# Editing a nanobody against an IPT/TIG domain protein

The target is an IPT/TIG domain-containing protein from Pseudomonadota: MKLTFSPMRQDDRLNVTRSGDTLTINGEGFDLSVVPEGATLPAEAINSAWFGGPVERIGGVLNVTLILPHGANAPQETRHPAPFTLTGDGPVSLPTYDVEPTDEY

The starting nanobody, numbered sequentially along its chain: QVQLAETGGGLVQPGGARTLSCAASESISSMNALGWYRQAPGKPRELVAEILRNGRRNYGDSLKGRFTISRDNAANTVNLQMNNLAPEDTALYYCNAVTFVGNILSMYWGQGTQVTVSS

Backbone model:
Amino acid sequence: MKLTFSPMRQDDRLNVTRSGDTLTINGEGFDLSVVPEGATLPAEAINSAWFGGPVERIGGVLNVTLILPHGANAPQETRHPAPFTLTGDGPVSLPTYDVEPTDEY
Amino acid sequence: QVQLAETGGGLVQPGGARTLSCAASESISSMNALGWYRQAPGKPRELVAEILRNGRRNYGDSLKGRFTISRDNAANTVNLQMNNLAPEDTALYYCNAVTFVGNILSMYWGQGTQVTVSS
């Protein structure tokens, strides 16, 4: 599975867990095993606002685009996220939401 | 379970037109997306056209302008109007439906109808 991220400034947070072709997004499981090779499931057809683009199976690999929330002081890796290639199951470590300002007075 | 049945395939001369129709066993008004895909021998399946529940239409990049998708809720069909057909449009055309029940995703496919554009 390959995750691409579309960064967006917002207060809502994202948690993602993978189990095979199933993504659990903020506690809601989405079984994407039904998407065959060459099919394109548009984001607007998915009952979730967290999908930022189509779900596609290309060369046997699911390609998923998710909205990546970030804060006003998000680091560069979160504002310009690289794709993640997921090779195992479990929680997905997302780029850091924000870097809290230090109060250096 | 949704059953999808395609009709309207056959042999067409280059430059010709054809309308494909897909009848659904359940109400198409409840489906998240309805669409047409095609697969030529030795090529991957590709999106031709889709229509979303809100009426928004999407087309395959190379097909925009020649093909038009529509739905008829009264007849419970989704239709593909194909114009200016060329030999590269020769393929098996599949109807597709996407449903969600809560967060449970299902994709349904028809058996396909062959469109052959003779040179």

All structures and outcomes here are computed predictions, plausible but not verified by measurement.

## Round 1

The binder's Leu105, in CDR3, rests against target Val34 and Leu41. What follows from changing leucine 105 to glutamine?

Predicted binding is far weaker, so the starting design remains the template, the best design so far. The variant has no reliable placement, probably because a polar amide suits these hydrophobic neighbours poorly.

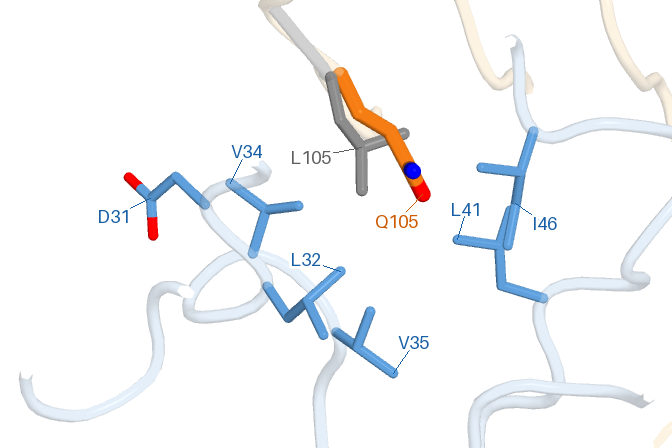
Leucine 105 to glutamine, overlaid on the earlier pose near target Val34 and Leu41, with the old side chain gray, the new one orange and target residues blue. Only one of the repeated predictions is pictured each time, with dashes for its possible hydrogen bonds; the text follows the consensus of the predictions, so the two can differ.

## Round 2

The backbone of binder Gly102 hydrogen-bonds to target Asn47. What if glycine 102 to threonine accompanies leucine 105 to arginine, beside target Val34 and Leu41?

The modelled interface deteriorates sharply, and the template stays. The binding geometry becomes uncertain. Arginine may bury a charge, while threonine may restrict the loop.

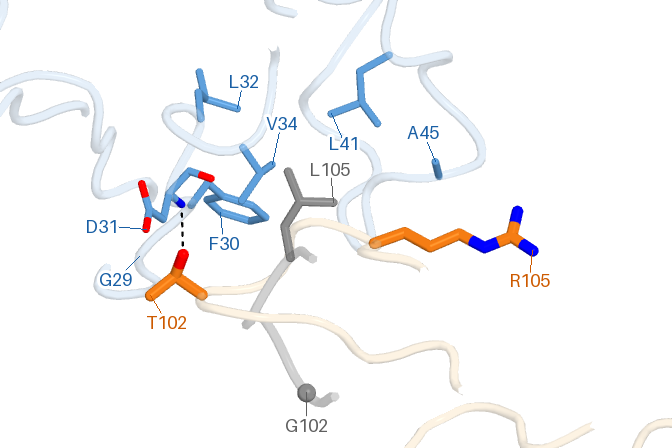
Leucine 105 to arginine and glycine 102 to threonine, with target Phe30, Val34 and Leu41.

## Round 3

Binder Leu52, in CDR2, lies against target Pro42 and Glu44, while binder Asn103 touches target Phe30 and hydrogen-bonds to the Gly29 backbone. How do leucine 52 to phenylalanine and asparagine 103 to serine fare?

The pair ranks worse and is dropped. No dependable structure emerges, but the ring may be too bulky or the serine too short.

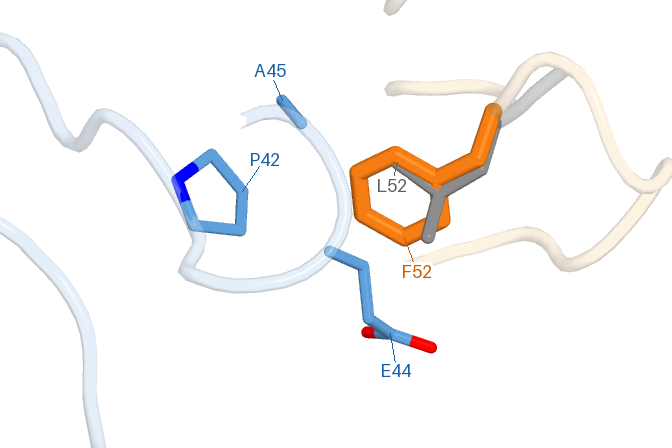
Leucine 52 to phenylalanine, with target Pro42, Glu44 and Ala45.

## Round 4

Binder Phe100 nestles against target Phe30, Ile46 and Asn47, and binder Leu105 against Val34 and Leu41. What comes of phenylalanine 100 to glutamine with leucine 105 to tyrosine?

This variant is predicted to bind far worse and is discarded. Its position is unresolved, perhaps because glutamine gives up ring packing or tyrosine crowds its site.

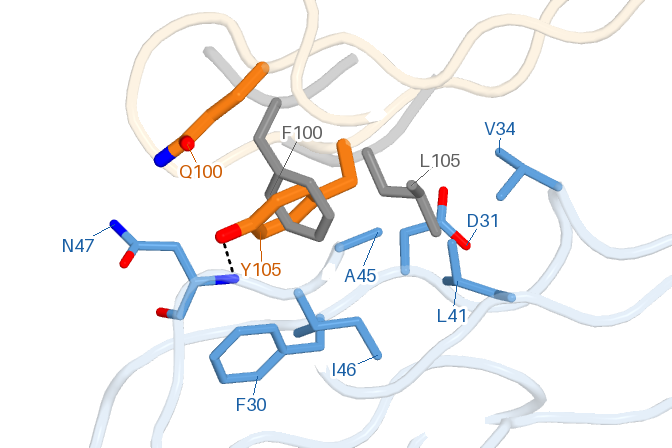
Leucine 105 to tyrosine and phenylalanine 100 to glutamine, with target Phe30, Val34, Leu41 and Ile46.

## Round 5

With binder Leu52 touching target Pro42 and Glu44, what does leucine 52 to valine do?

The modelled interface improves, and Val52 enters the template. Valine keeps both contacts, and binder Phe100 now also reaches target Ala45. The shorter side chain may let the surfaces settle closer.

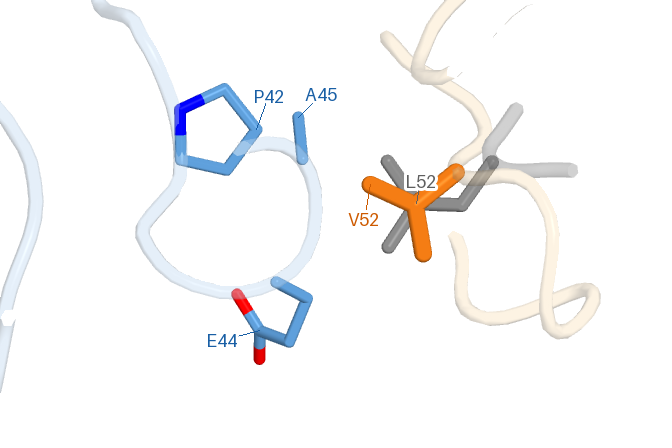
Leucine 52 to valine, with target Pro42, Glu44 and Ala45.

## Round 6

Binder Glu50 and Val52 both meet target Pro42, and Val52 also meets Glu44. What about glutamate 50 to lysine with valine 52 to tryptophan?

The edits are predicted to diminish binding greatly, and neither is kept. The model finds no convincing arrangement. Crowding at 52 would fit the phenylalanine and valine results, though the charge reversal could contribute.

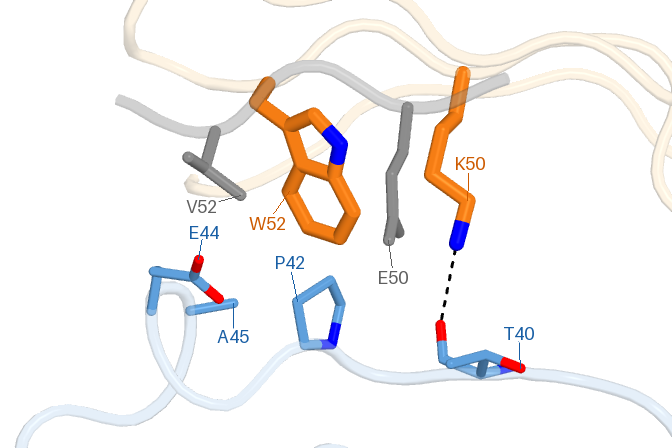
Valine 52 to tryptophan and glutamate 50 to lysine, with target Pro42 and Glu44.

## Round 7

Binder Asn58 only grazes target Pro42. Does asparagine 58 to arginine matter?

Predicted binding is essentially unchanged, as is the template. Arg58 forms a salt bridge with target Glu56, and binder Ala33 and Val98 gain packing. However, binder Gly102 and Asn103 lose their hydrogen bonds and Phe100 leaves target Ala45, so gains and losses may cancel.

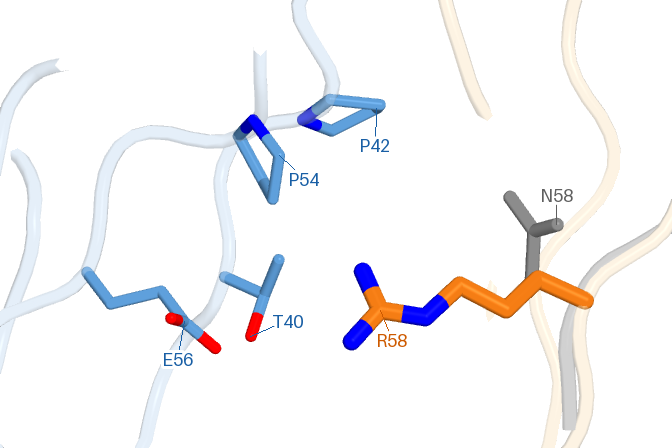
Asparagine 58 to arginine, with target Pro42 and Glu56.

## Round 8

Binder Phe100 contacts target Phe30, Ala45, Ile46 and Asn47, while binder Leu105 contacts Val34 and Leu41. What results from phenylalanine 100 to histidine with leucine 105 to isoleucine?

Together they are predicted to strengthen binding, and both join the template. His100 keeps all those neighbours but Ala45, and hydrogen-bonds with target Asn47 through the backbone of each residue. Ile105 sits against target Leu41 and Ile46. Binder Asn32 gains a bond to Asn47 and Val98 reaches Ala45, while binder Gly102 and Asn103 lose their contacts. A polar ring plausibly suits this partly polar site, but either edit could account for the gain.

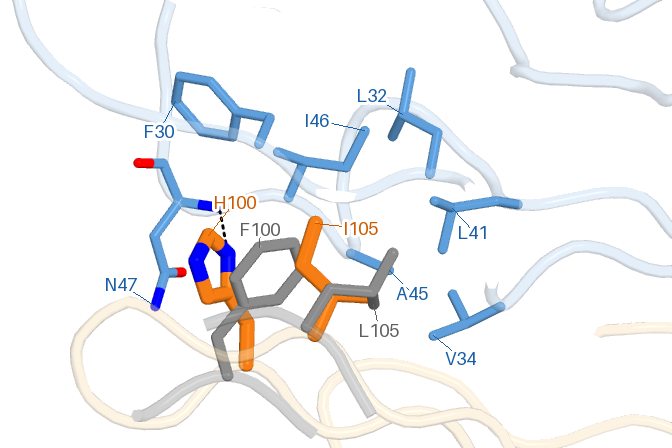
Phenylalanine 100 to histidine and leucine 105 to isoleucine, with target Phe30, Leu41, Ile46 and Asn47.

## Round 9

Binder Ala33 brushes target Pro42 and Ala45, and binder His100 spans Phe30, Ile46 and Asn47. How does the design respond to alanine 33 to serine with histidine 100 to glutamate?

It ranks worse, so the template holds. Ser33 remains marginal. Glu100 hydrogen-bonds to target Asn47 but misses Phe30, and binder Asn32 and Val98 lose their recently gained contacts. Hydrogen bonds alone may not replace the ring.

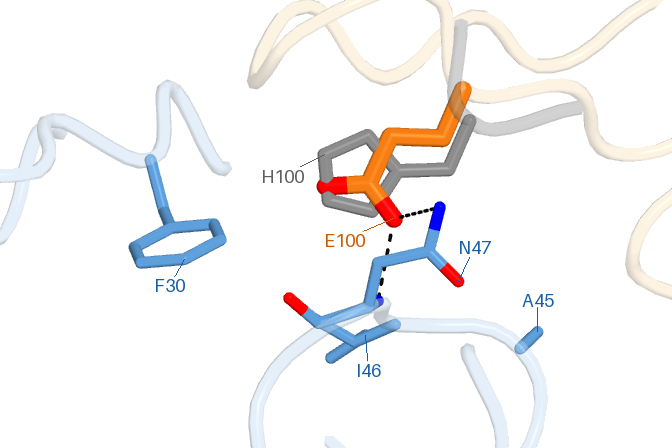
Histidine 100 to glutamate, with target Phe30, Ile46 and Asn47.

## Round 10

Binder Met107 lies along target Val34 and Val35. What if methionine 107 to valine is paired with histidine 100 to glutamate, at the target's Phe30 and Asn47?

Predicted binding weakens drastically, and the pair is set aside. The nanobody cannot be placed with confidence. The drop exceeds that of the previous Glu100 variant, hinting that methionine's reach matters.

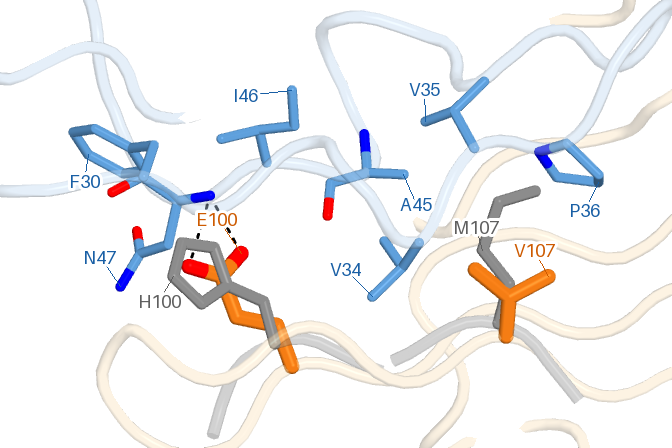
Histidine 100 to glutamate and methionine 107 to valine, with target Phe30, Val34, Val35 and Asn47.

## Round 11

Binder Ile28 has no lasting target contact, whereas binder Arg53 hydrogen-bonds to target Asn47. What do isoleucine 28 to valine and arginine 53 to lysine bring?

The ranking hardly moves, and neither is adopted. Neither new residue holds onto the target, though binder Ala33 gains packing against Pro42. Arg53's bond appears dispensable.

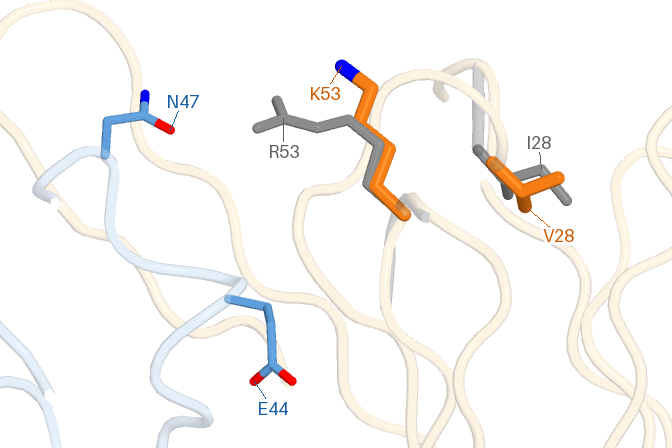
Arginine 53 to lysine and isoleucine 28 to valine, with target Glu44 and Asn47.

## Round 12

Binder Glu50 leans on target Pro42. What is the effect of glutamate 50 to alanine?

The variant is predicted to bind about as well, and the template is retained. Ala50 loses the contact, but binder Ala33 picks up Pro42, perhaps compensating.

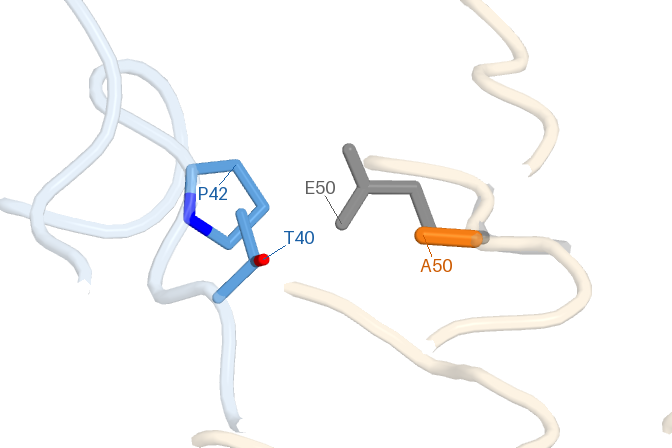
Glutamate 50 to alanine, with target Thr40 and Pro42.

## Round 13

Binder Arg56 forms a salt bridge with target Glu44. How does arginine 56 to isoleucine fare alongside glutamate 50 to threonine, next to target Pro42?

The modelled interface holds level, and the edits are not carried forward. Thr50 still meets Pro42, while Ile56 only skims Glu44. New packing by binder Ala33 on Pro42 and Ile105 on Val34 may offset the lost bridge.

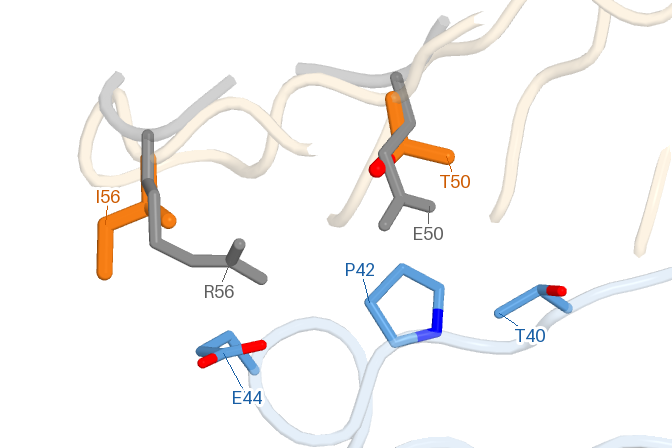
Glutamate 50 to threonine and arginine 56 to isoleucine, with target Pro42 and Glu44.

## Round 14

Binder Arg53 and His100 both hydrogen-bond to target Asn47, and His100 also touches Phe30 and Ile46. What follows from arginine 53 to glutamate with histidine 100 to tyrosine?

The pair is predicted to weaken binding and is left behind. Tyr100 preserves the packing and bonds to target Glu28, but Asn47 loses its bonds to binder positions 32, 53 and 100. Binder Asn32 also releases the target's Ala45 backbone. The larger ring, or an added negative charge facing an acidic target, may disturb this network.

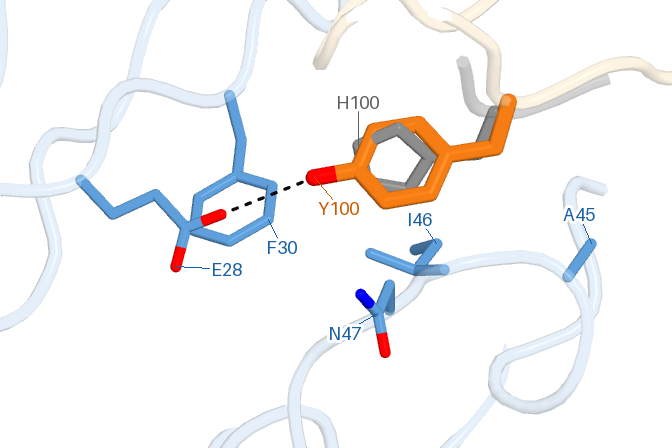
Histidine 100 to tyrosine, with target Glu28, Phe30 and Asn47.

## Round 15

Binder Asn54 just reaches target Glu44, and binder Val98 sits on Leu41 and Ala45. What about asparagine 54 to arginine with valine 98 to methionine?

The modelled interface deteriorates, leaving the template in place. Arg54 finds no stable partner. Met98 trades Ala45 for Pro42, and binder Met107 adds contacts with target Ala39 and Leu41. The extra packing does not explain the decline, though methionine may fit less snugly.

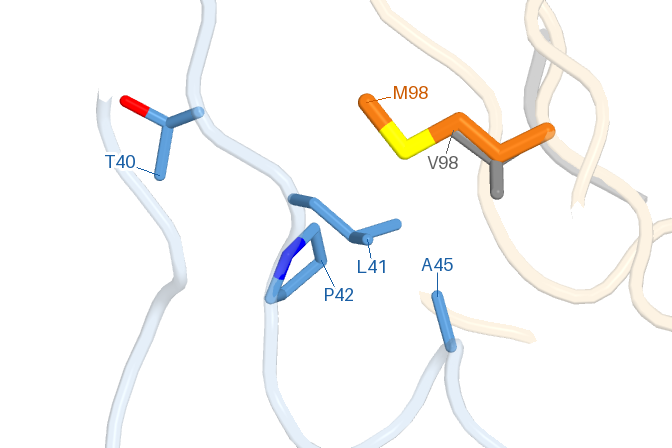
Valine 98 to methionine, with target Leu41, Pro42 and Ala45.

## Round 16

Binder Ala33 lightly touches target Pro42 and Ala45, while binder His100 engages Phe30, Ile46 and Asn47. Where do alanine 33 to leucine and histidine 100 to lysine lead?

The variant ranks far worse and is dropped. Leu33 presses against both neighbours, but Lys100 retains only Ile46, by packing and a bond to its backbone. Binder Asn32, Val52 and Val98 each lose a contact. Leucine may wedge the surfaces apart, and lysine probably cannot replace a ring.

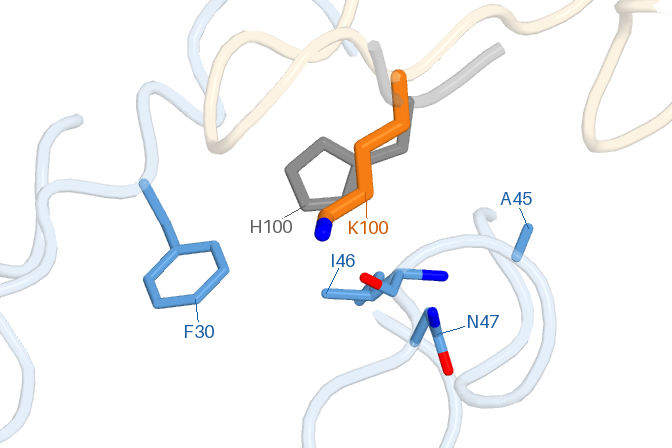
Histidine 100 to lysine, with target Phe30, Ile46 and Asn47.

## Round 17

Binder Asn54 skirts target Glu44, and binder Asn58 now has no persistent contact. What happens when asparagine 54 to arginine joins asparagine 58 to arginine?

The combination is predicted to boost binding and becomes the template. Arg54 has no stable partner, and Arg58 merely brushes target Thr40 and Pro54. Binder Ala33 gains packing on Pro42, and Arg56 on Glu44. Direct contacts explain little, but added positive charge may complement the acidic target.

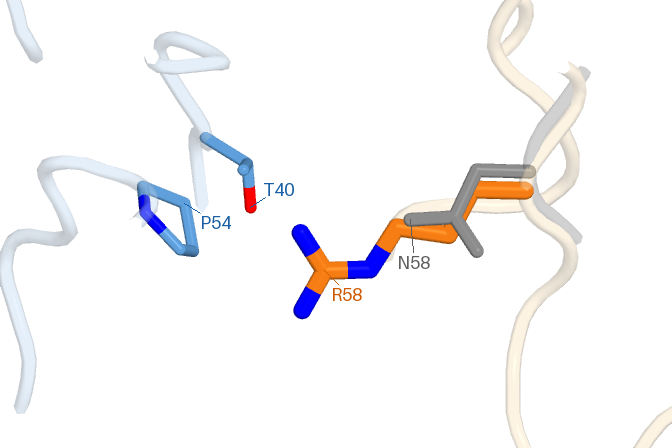
Asparagine 58 to arginine, with target Thr40 and Pro54.

## Round 18

Binder Ile28, in CDR1, makes no sustained target contact. What does isoleucine 28 to valine do alone?

It ranks about the same, and the template stands. Valine also stays clear of the target, which probably explains the indifference.

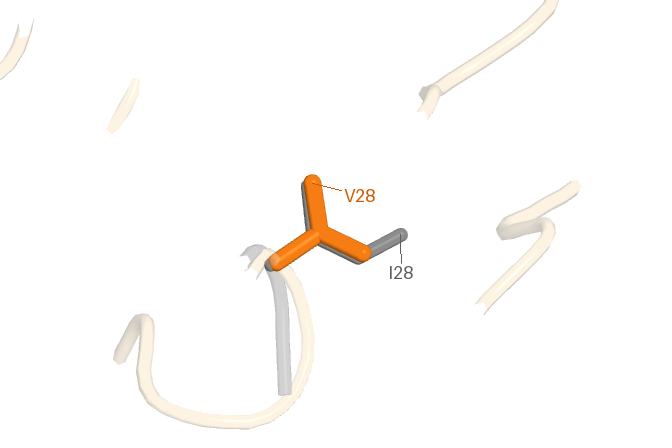
Isoleucine 28 to valine, with no target residue close enough to draw.

## What this target wants

The best design, from round 17, carries Val52, Arg54, Arg58, His100 and Ile105. It ranks far better than the start and has a confidently modelled interface: QVQLAETGGGLVQPGGARTLSCAASESISSMNALGWYRQAPGKPRELVAEIVRRGRRRYGDSLKGRFTISRDNAANTVNLQMNNLAPEDTALYYCNAVTHVGNIISMYWGQGTQVTVSS

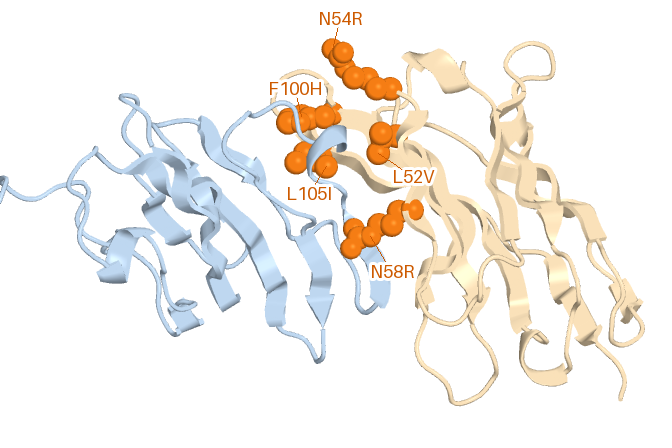
The final complex, with the target pale blue, the binder pale orange and side chains that differ from the start as orange spheres.

The predictions favor aliphatic side chains over the target's hydrophobic Val34, Val35, Leu41 and Ile46: isoleucine or leucine at binder position 105, valine at 98 and methionine at 107. Position 100 appears to need a compact ring, with histidine both packing against target Phe30 and hydrogen-bonding to Asn47. Small residues at binder positions 33 and 52 suit target Pro42.

Binder Asn32 bonds to target Ala45 and Asn47, while framework Tyr37, Arg45 and Trp109 cover the target from Pro36 to Thr40, although none of these was edited. Binder positions 28, 50, 53 and 56 tolerate some change, and arginines at 54 and 58 are favored together.

The predictions argue most directly against glutamine at 105. Evidence from paired edits also discourages arginine or tyrosine there, aromatic bulk at 52, and flexible polar or charged side chains at 100.